The target is a bacterial DUF2442 domain-containing protein, or possibly one domain of it. The site in question is a patch formed by helices, strands and loops, and the binder is a 124-residue nanobody.

Target sequence: MILHVTDAKHLQDYQIWLKFNDDAEGVVDLSKELWGGMFEPLKDLSLFSQVKLDTELDTIVWPNGADLAPEFLHELLQQSQGTQHV

Starting nanobody: EVQLVESGGGLVQPGGSLTLSCAASGFTVSDEANAWYRQAPGKKRELVAGIDLGGITHYMDSVKGRFTISRDNAKNSVYLQMNSLRAEDTAVYYCATYKYLITGNRGRLAYRLWGQGTLVTVSS

Structure prediction before any mutation:
Amino acid sequence: MILHVTDAKHLQDYQIWLKFNDDAEGVVDLSKELWGGMFEPLKDLSLFSQVKLDTELDTIVWPNGADLAPEFLHELLQQSQGTQHV
Amino acid sequence: EVQLVESGGGLVQPGGSLTLSCAASGFTVSDEANAWYRQAPGKKRELVAGIDLGGITHYMDSVKGRFTISRDNAKNSVYLQMNSLRAEDTAVYYCATYKYLITGNRGRLAYRLWGQGTLVTVSS
């Protein structure tokens, strides 16, 4: 199954709510992922908050051209949900 | 063929130290961002430390000051120096590489490549 993000919303700080085409949904915290390359500038919340869902790429993108593959985001979501179940 | 192989795990007492190694083959570690993750029993993997192309490091709060990520380009390897180990550091530790794709004027973090893991047990 080709995974894609179907909905997204910036919540607070570096938290984004995501929904995927496999019906997975939840909040990911990207604060520890904003390092290196085109992702370092996203530590600026005024830029981070401009995240949008791009229906051509089927994922979230930022104005500077950075994006995260749906598979990466899905992995982060599953890790956070496993941690939260304890 | 692209591979990451971790080593250096073992049994250690609280307060002890270990150095984990991650040998890469099929690519050059300094061309990518590199990280260490860990997975404790019954939990999901979590980022422990990362190092980017420019050598800037990032650590989870609970390991700051105790763990150090580094790399040795001559050996094509990534290291995690772990000091002052605690029982809660018990986990399988995984080396990871972030695969970054540039298409035109866009940059994508596509996925992470994982090693097989090395077990660290911190117990009296």

All structures and binding changes here come from computation, and none was measured at the bench. Numbering is sequential along each chain and follows no antibody scheme. Mutations are always in the binder and are made on the running best, initially the starting nanobody.

Design 1 makes N to L at position 34 in CDR1, H to Y at position 58 in CDR2 and R to K at position 108 in CDR3. The start has no reliable placement on the target, so its residues have no assignable contacts. With these mutations in place, the binder is predicted to underperform the running best. Its placement is also uncertain, and the start stays.

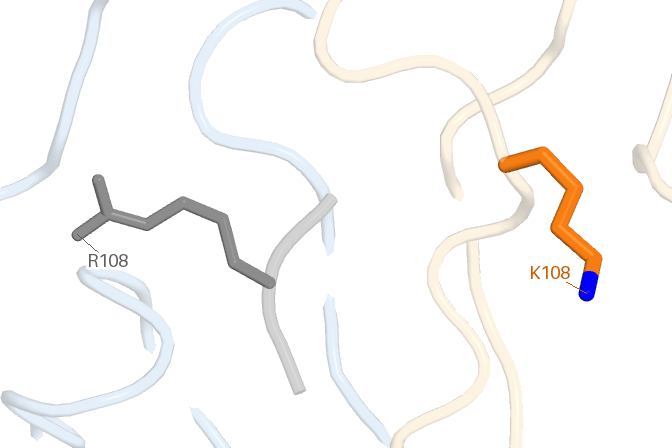
R to K at position 108, with the old side chain gray and the new one orange; target residues would be blue, but none is close enough to draw. Dashes in these pictures mark polar contacts in a single prediction; the description keeps to bonds found in a majority of the models.

Design 2 has N to S at position 34 and A to L at position 35 in CDR1, plus R to Y at position 112 in CDR3. In predicted binding, the advantage goes to the running best. The set adds hydrophobic bulk and removes a charge, but yields no trustworthy contacts to explain the loss.

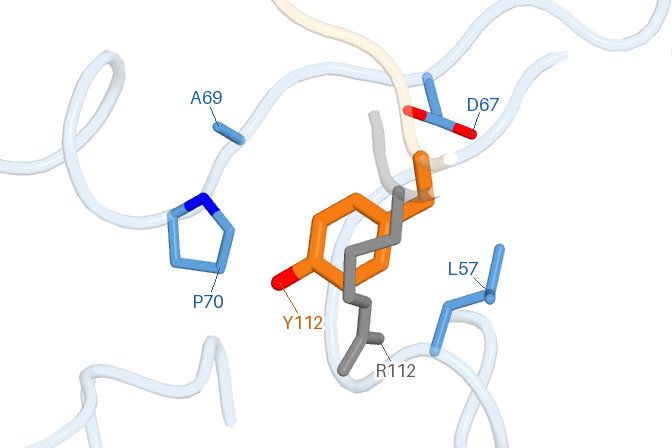
R to Y at position 112, with target L57, D67, A69 and P70.

Design 3 combines A to I at position 35 with two CDR3 mutations, Y to I at position 98 and R to N at position 108. Were the binder to take these on, the expected result would be weaker binding. Two new branched side chains leave its orientation unresolved.

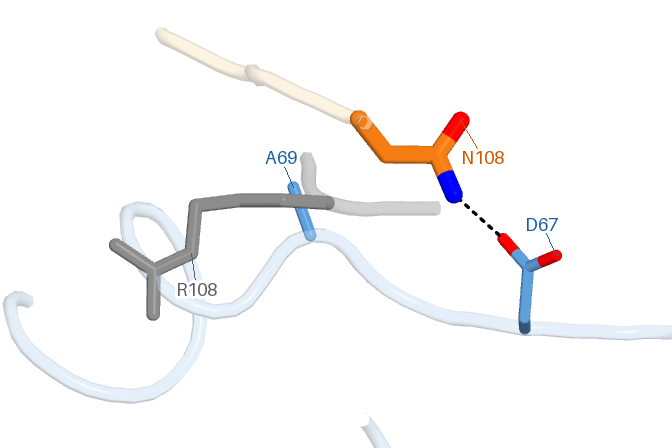
R to N at position 108, with target D67 and A69.

Design 4 makes A to S at position 33 and N to L at position 34 in CDR1, and R to P at position 106 in CDR3. As modelled, this probably impairs binding. Proline could restrict the loop, though there is no dependable complex to check that against.

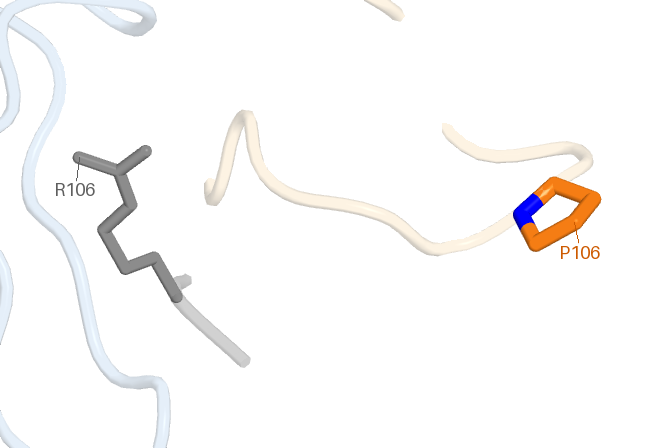
R to P at position 106, with no target residue in drawing range.

Design 5 stays within CDR3: Y to M at position 100, L to I at position 109 and R to N at position 112. The predicted direction for binding is downward. An aromatic ring and a charge go together, and their effects can't be separated.

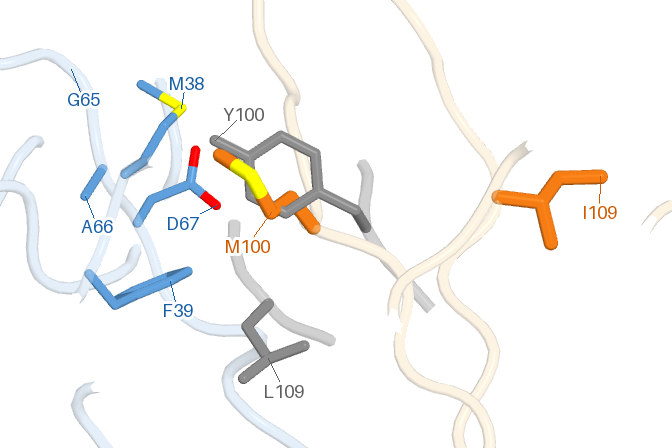
L to I at position 109 and Y to M at position 100, with target M38, F39 and G65 to D67.

Design 6 brings G to T at position 50 and I to L at position 51 in CDR2, with R to I at position 106. By prediction, this variant may well bind less tightly than the running best. Where it sits is too uncertain to suggest why.

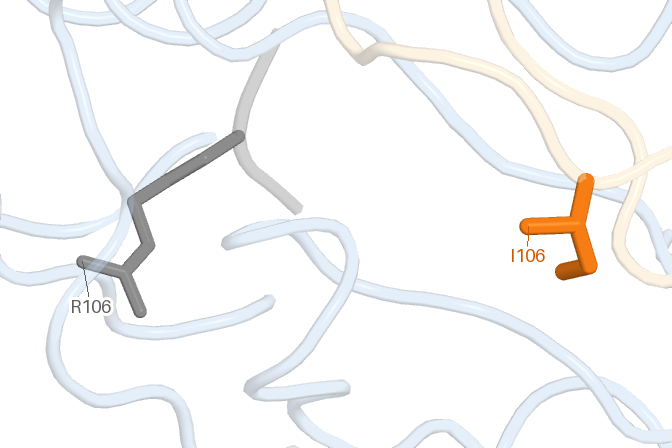
R to I at position 106, with no target residue near enough to show.

Design 7 removes three charges: D to S at position 52 in CDR2, R to Y at position 108 and R to L at position 112. With these in place, the modelled binder appears to underperform the running best, again without interpretable contacts.

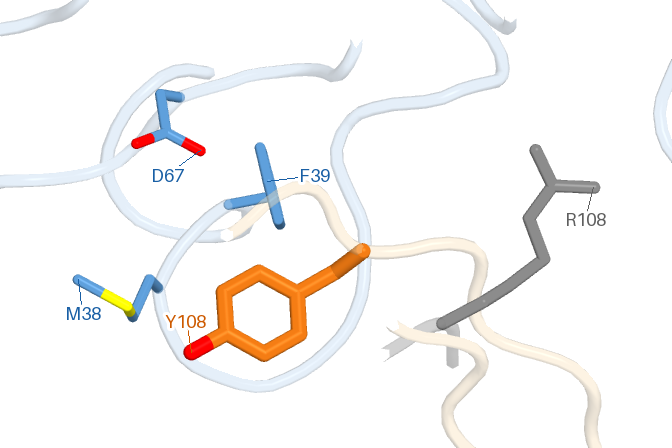
R to Y at position 108, with target M38, F39 and D67.

Design 8 makes G to W at position 50 and, in CDR3, G to Y at position 107 and L to N at position 109. The computed comparison favors the running best. Large rings may be hard to fit where glycines were, but the placement is too doubtful to tell.

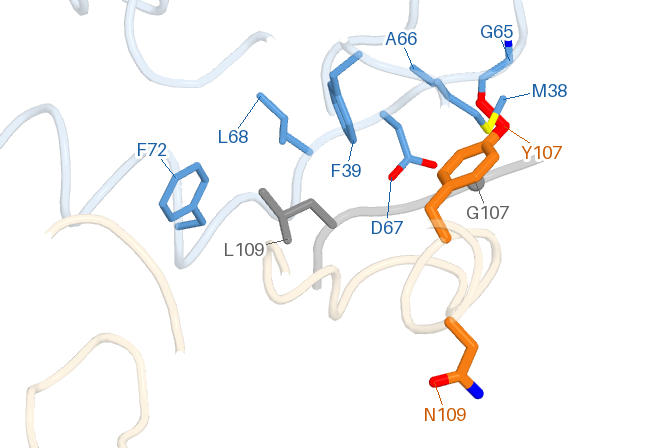
G to Y at position 107 and L to N at position 109, with target M38, F39, G65 to L68 and F72.

Design 9 is a single charge reversal, D to R at position 52. Were the binder to adopt it, predicted binding would fall. That suggests aspartate suits this position better than arginine, although no partner can be identified here.

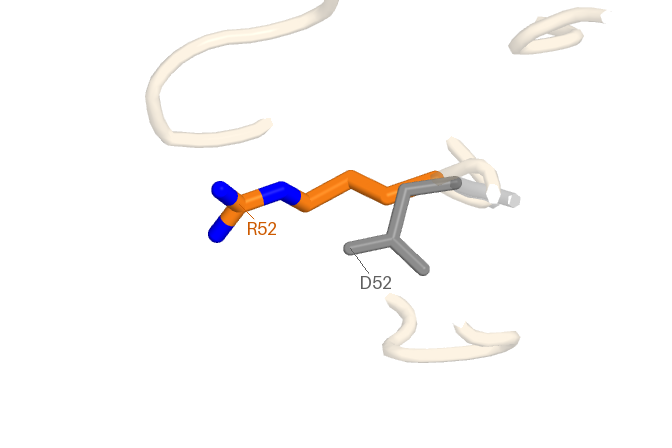
D to R at position 52, with no target residue close enough to draw.

Design 10 joins D to R at position 52 with G to Y at position 107 and, also in CDR3, A to W at position 110. The prediction is that this probably impairs binding. All three add bulk, and no clear binding mode emerges.

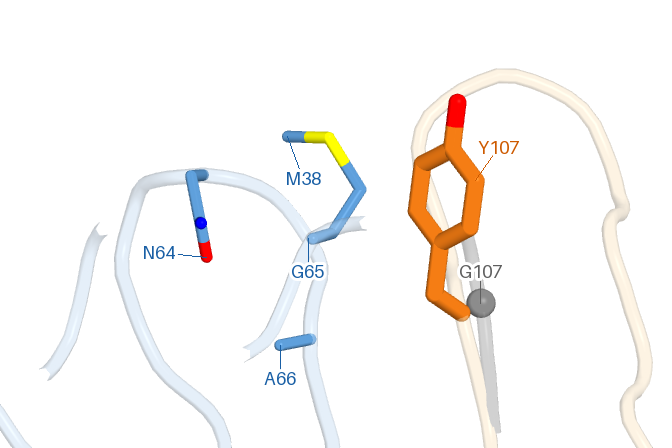
G to Y at position 107, with target M38, N64, G65 and A66.

Design 11 has G to Y at position 107, R to K at position 108 and R to Y at position 112. Expected binding moves downward, with no reliable contacts to account for it. The start remains the running best.

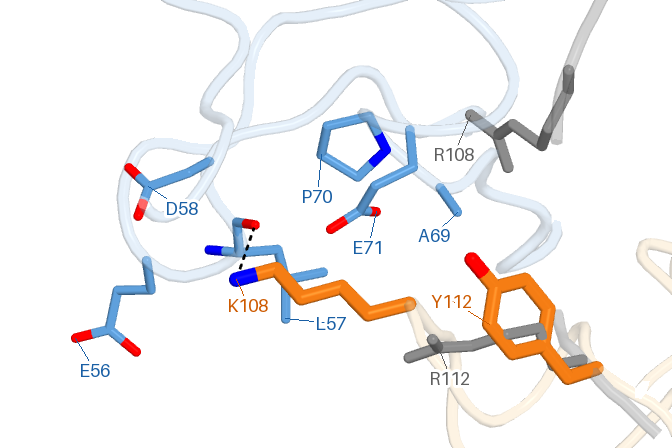
R to K at position 108 and R to Y at position 112, with target E56 to D58 and A69 to E71.

Design 12 makes only G to V at position 107, where the glycine has no assignable partner. Taken alone, this variant is predicted to bind far more tightly than the running best, and it is carried forward.

The binder now settles into a defined position. Its V107 rests against target M38 and forms backbone-to-backbone hydrogen bonds with target G65 and D67. Glycine could make those bonds too, so the likely difference is conformational: beta-branched valine favors an extended backbone suited to pairing with a target strand, while offering M38 a compact hydrophobic surface. Tyrosine may be too large for the job, though it only appears alongside other mutations.

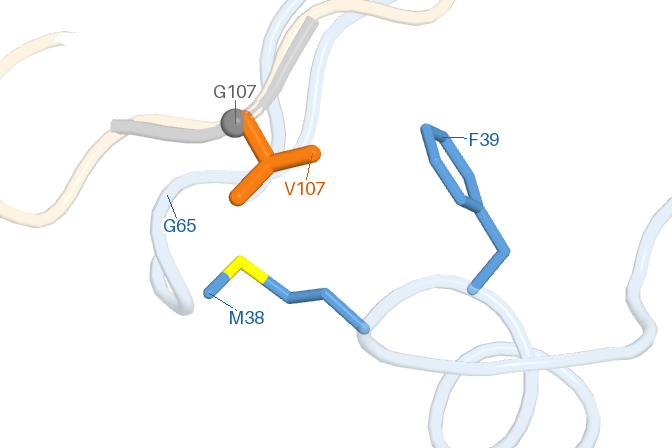
G to V at position 107, with target M38, F39 and G65.

Design 13 makes three CDR3 mutations: Y to D at position 98, N to T at position 105 and A to L at position 110. Beforehand, binder Y98 lies against target W35, N105 grazes target M38, N64 and G65, and A110 grazes target A69 and F72. With the three in place, the binder is predicted to outbind the running best, and all are kept.

Binder D98 only brushes target W35, while T105 and L110 retain the same faint contacts. The gains appear elsewhere: framework Y37 of the binder hydrogen bonds to target W35, binder D52 hydrogen bonds to the backbone of target G37, and binder H58 meets target G36. Perhaps removing the tyrosine lets that target loop seat differently, but no single mutation can be credited.

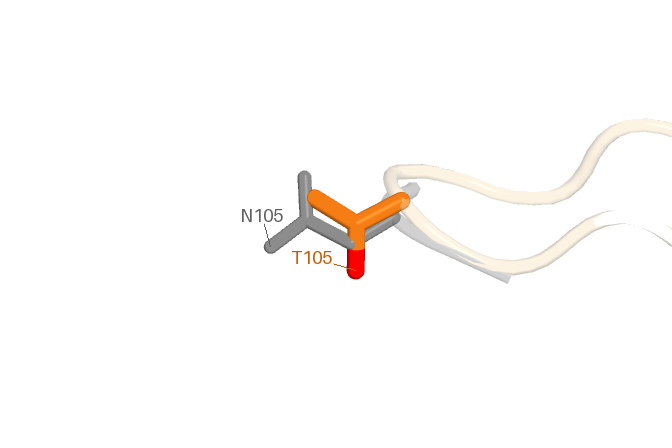
N to T at position 105, with no target residue in drawing range.

Design 14 has I to L at position 51, Y to F at position 100 and L to K at position 109. Binder I51 just reaches target W35, and Y100 leans on target F39. Binder L109 nestles against target F39, L68 and F72, with backbone hydrogen bonds to target D67 and A69. The predicted advantage goes to the variant, which becomes the running best.

All those contacts persist, and binder K109 adds a salt bridge to target E33 and a hydrogen bond to its backbone. Lysine plausibly does two jobs, with its carbon chain standing in for leucine and its charged tip reaching the acid. The other two mutations may also contribute.

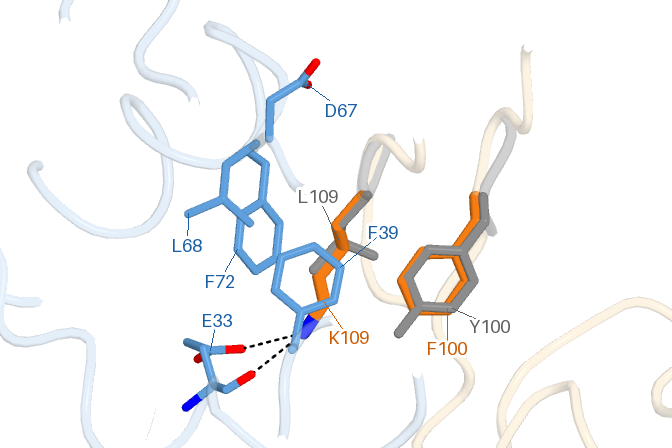
L to K at position 109 and Y to F at position 100, with target E33, F39, D67, L68 and F72.

Design 15 makes D to Q at position 52, V to W at position 107 and R to V at position 108. Binder D52 contacts target G36 and bonds to the G37 backbone, while V107 has its strand pairing and contact with target M38. Binder R108 lies over target D67 and A69, forms a salt bridge with D67 and bonds to the backbone of target L57. Were the binder to take these on, the result would be a large predicted loss of binding, so they are dropped.

Binder Q52 and V108 keep their packing but lose those polar bonds. Binder W107 preserves the pairing and touches target G37 as well as M38, yet binder Y37 loses its bond to target W35 and binder H58 leaves target G36. Lost polar bonds and crowding by tryptophan are both reasonable explanations.

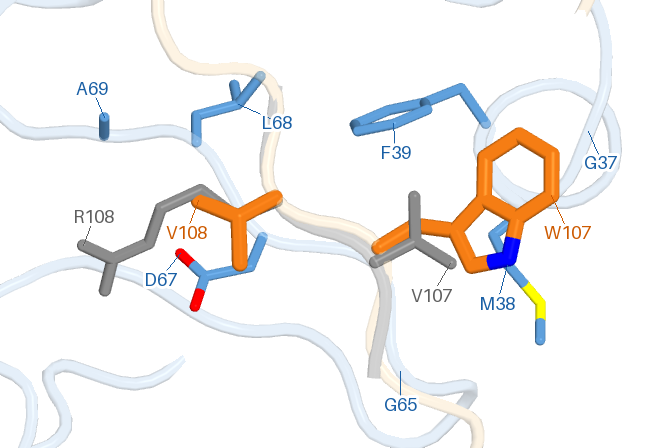
V to W at position 107 and R to V at position 108, with target G37 to F39, G65 and D67 to A69.

Design 16 is K to E at position 109, replacing the lysine that links target E33 with the hydrophobic patch. As computed, this probably impairs binding severely, and the lysine stays.

Binder E109 keeps the packing and backbone pairing, but both bonds to target E33 vanish, as does the bond from binder Y37 to target W35. Swapping attraction for repulsion is the likely cause. This isolates lysine against glutamate, though it doesn't tell us how much lysine gains over leucine.

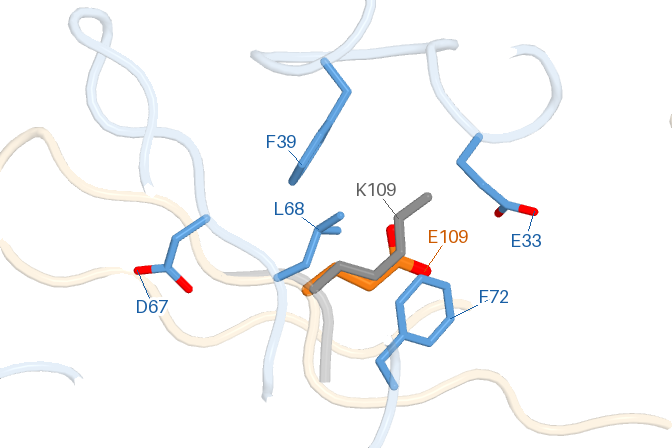
K to E at position 109, with target E33, F39, D67, L68 and F72.

The overall best is design 14, which carries the mutations of designs 12, 13 and 14. It is predicted to bind far better than the start, with moderate confidence in the interface.

Final sequence: EVQLVESGGGLVQPGGSLTLSCAASGFTVSDEANAWYRQAPGKKRELVAGLDLGGITHYMDSVKGRFTISRDNAKNSVYLQMNSLRAEDTAVYYCATDKFLITGTRVRKLYRLWGQGTLVTVSS

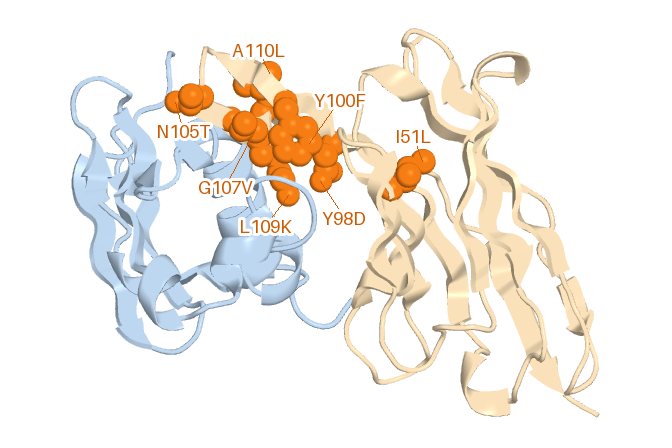
The final complex, with the target pale blue, the binder pale orange and side chains that differ from the start as orange spheres.

Against this target, the predictions favor a CDR3 whose backbone pairs with target G65, D67 and A69. Compact, beta-branched valine at binder position 107 has the clearest support. Next to it, arginine at 108 complements target D67, and lysine at 109 crosses target F39, L68 and F72 to reach E33. Around this core, binder F100 covers target F39, binder R106 meets target L57, and binder R112 engages target E33 and F72.

They also favor enclosing target W35 with binder A35, Y37, L47 and H58, and keeping aspartate at binder position 52 to bond to the adjacent loop backbone. Binder D98 sits near the like charge of target E33, so it may not be ideal despite arriving in an improved design. The clearest things to avoid are an acid at 109, glycine at 107 and arginine at 52. Large aromatics at 107 and replacing the arginines at 108 or 112 also look unfavorable, although that evidence comes only from combined mutations.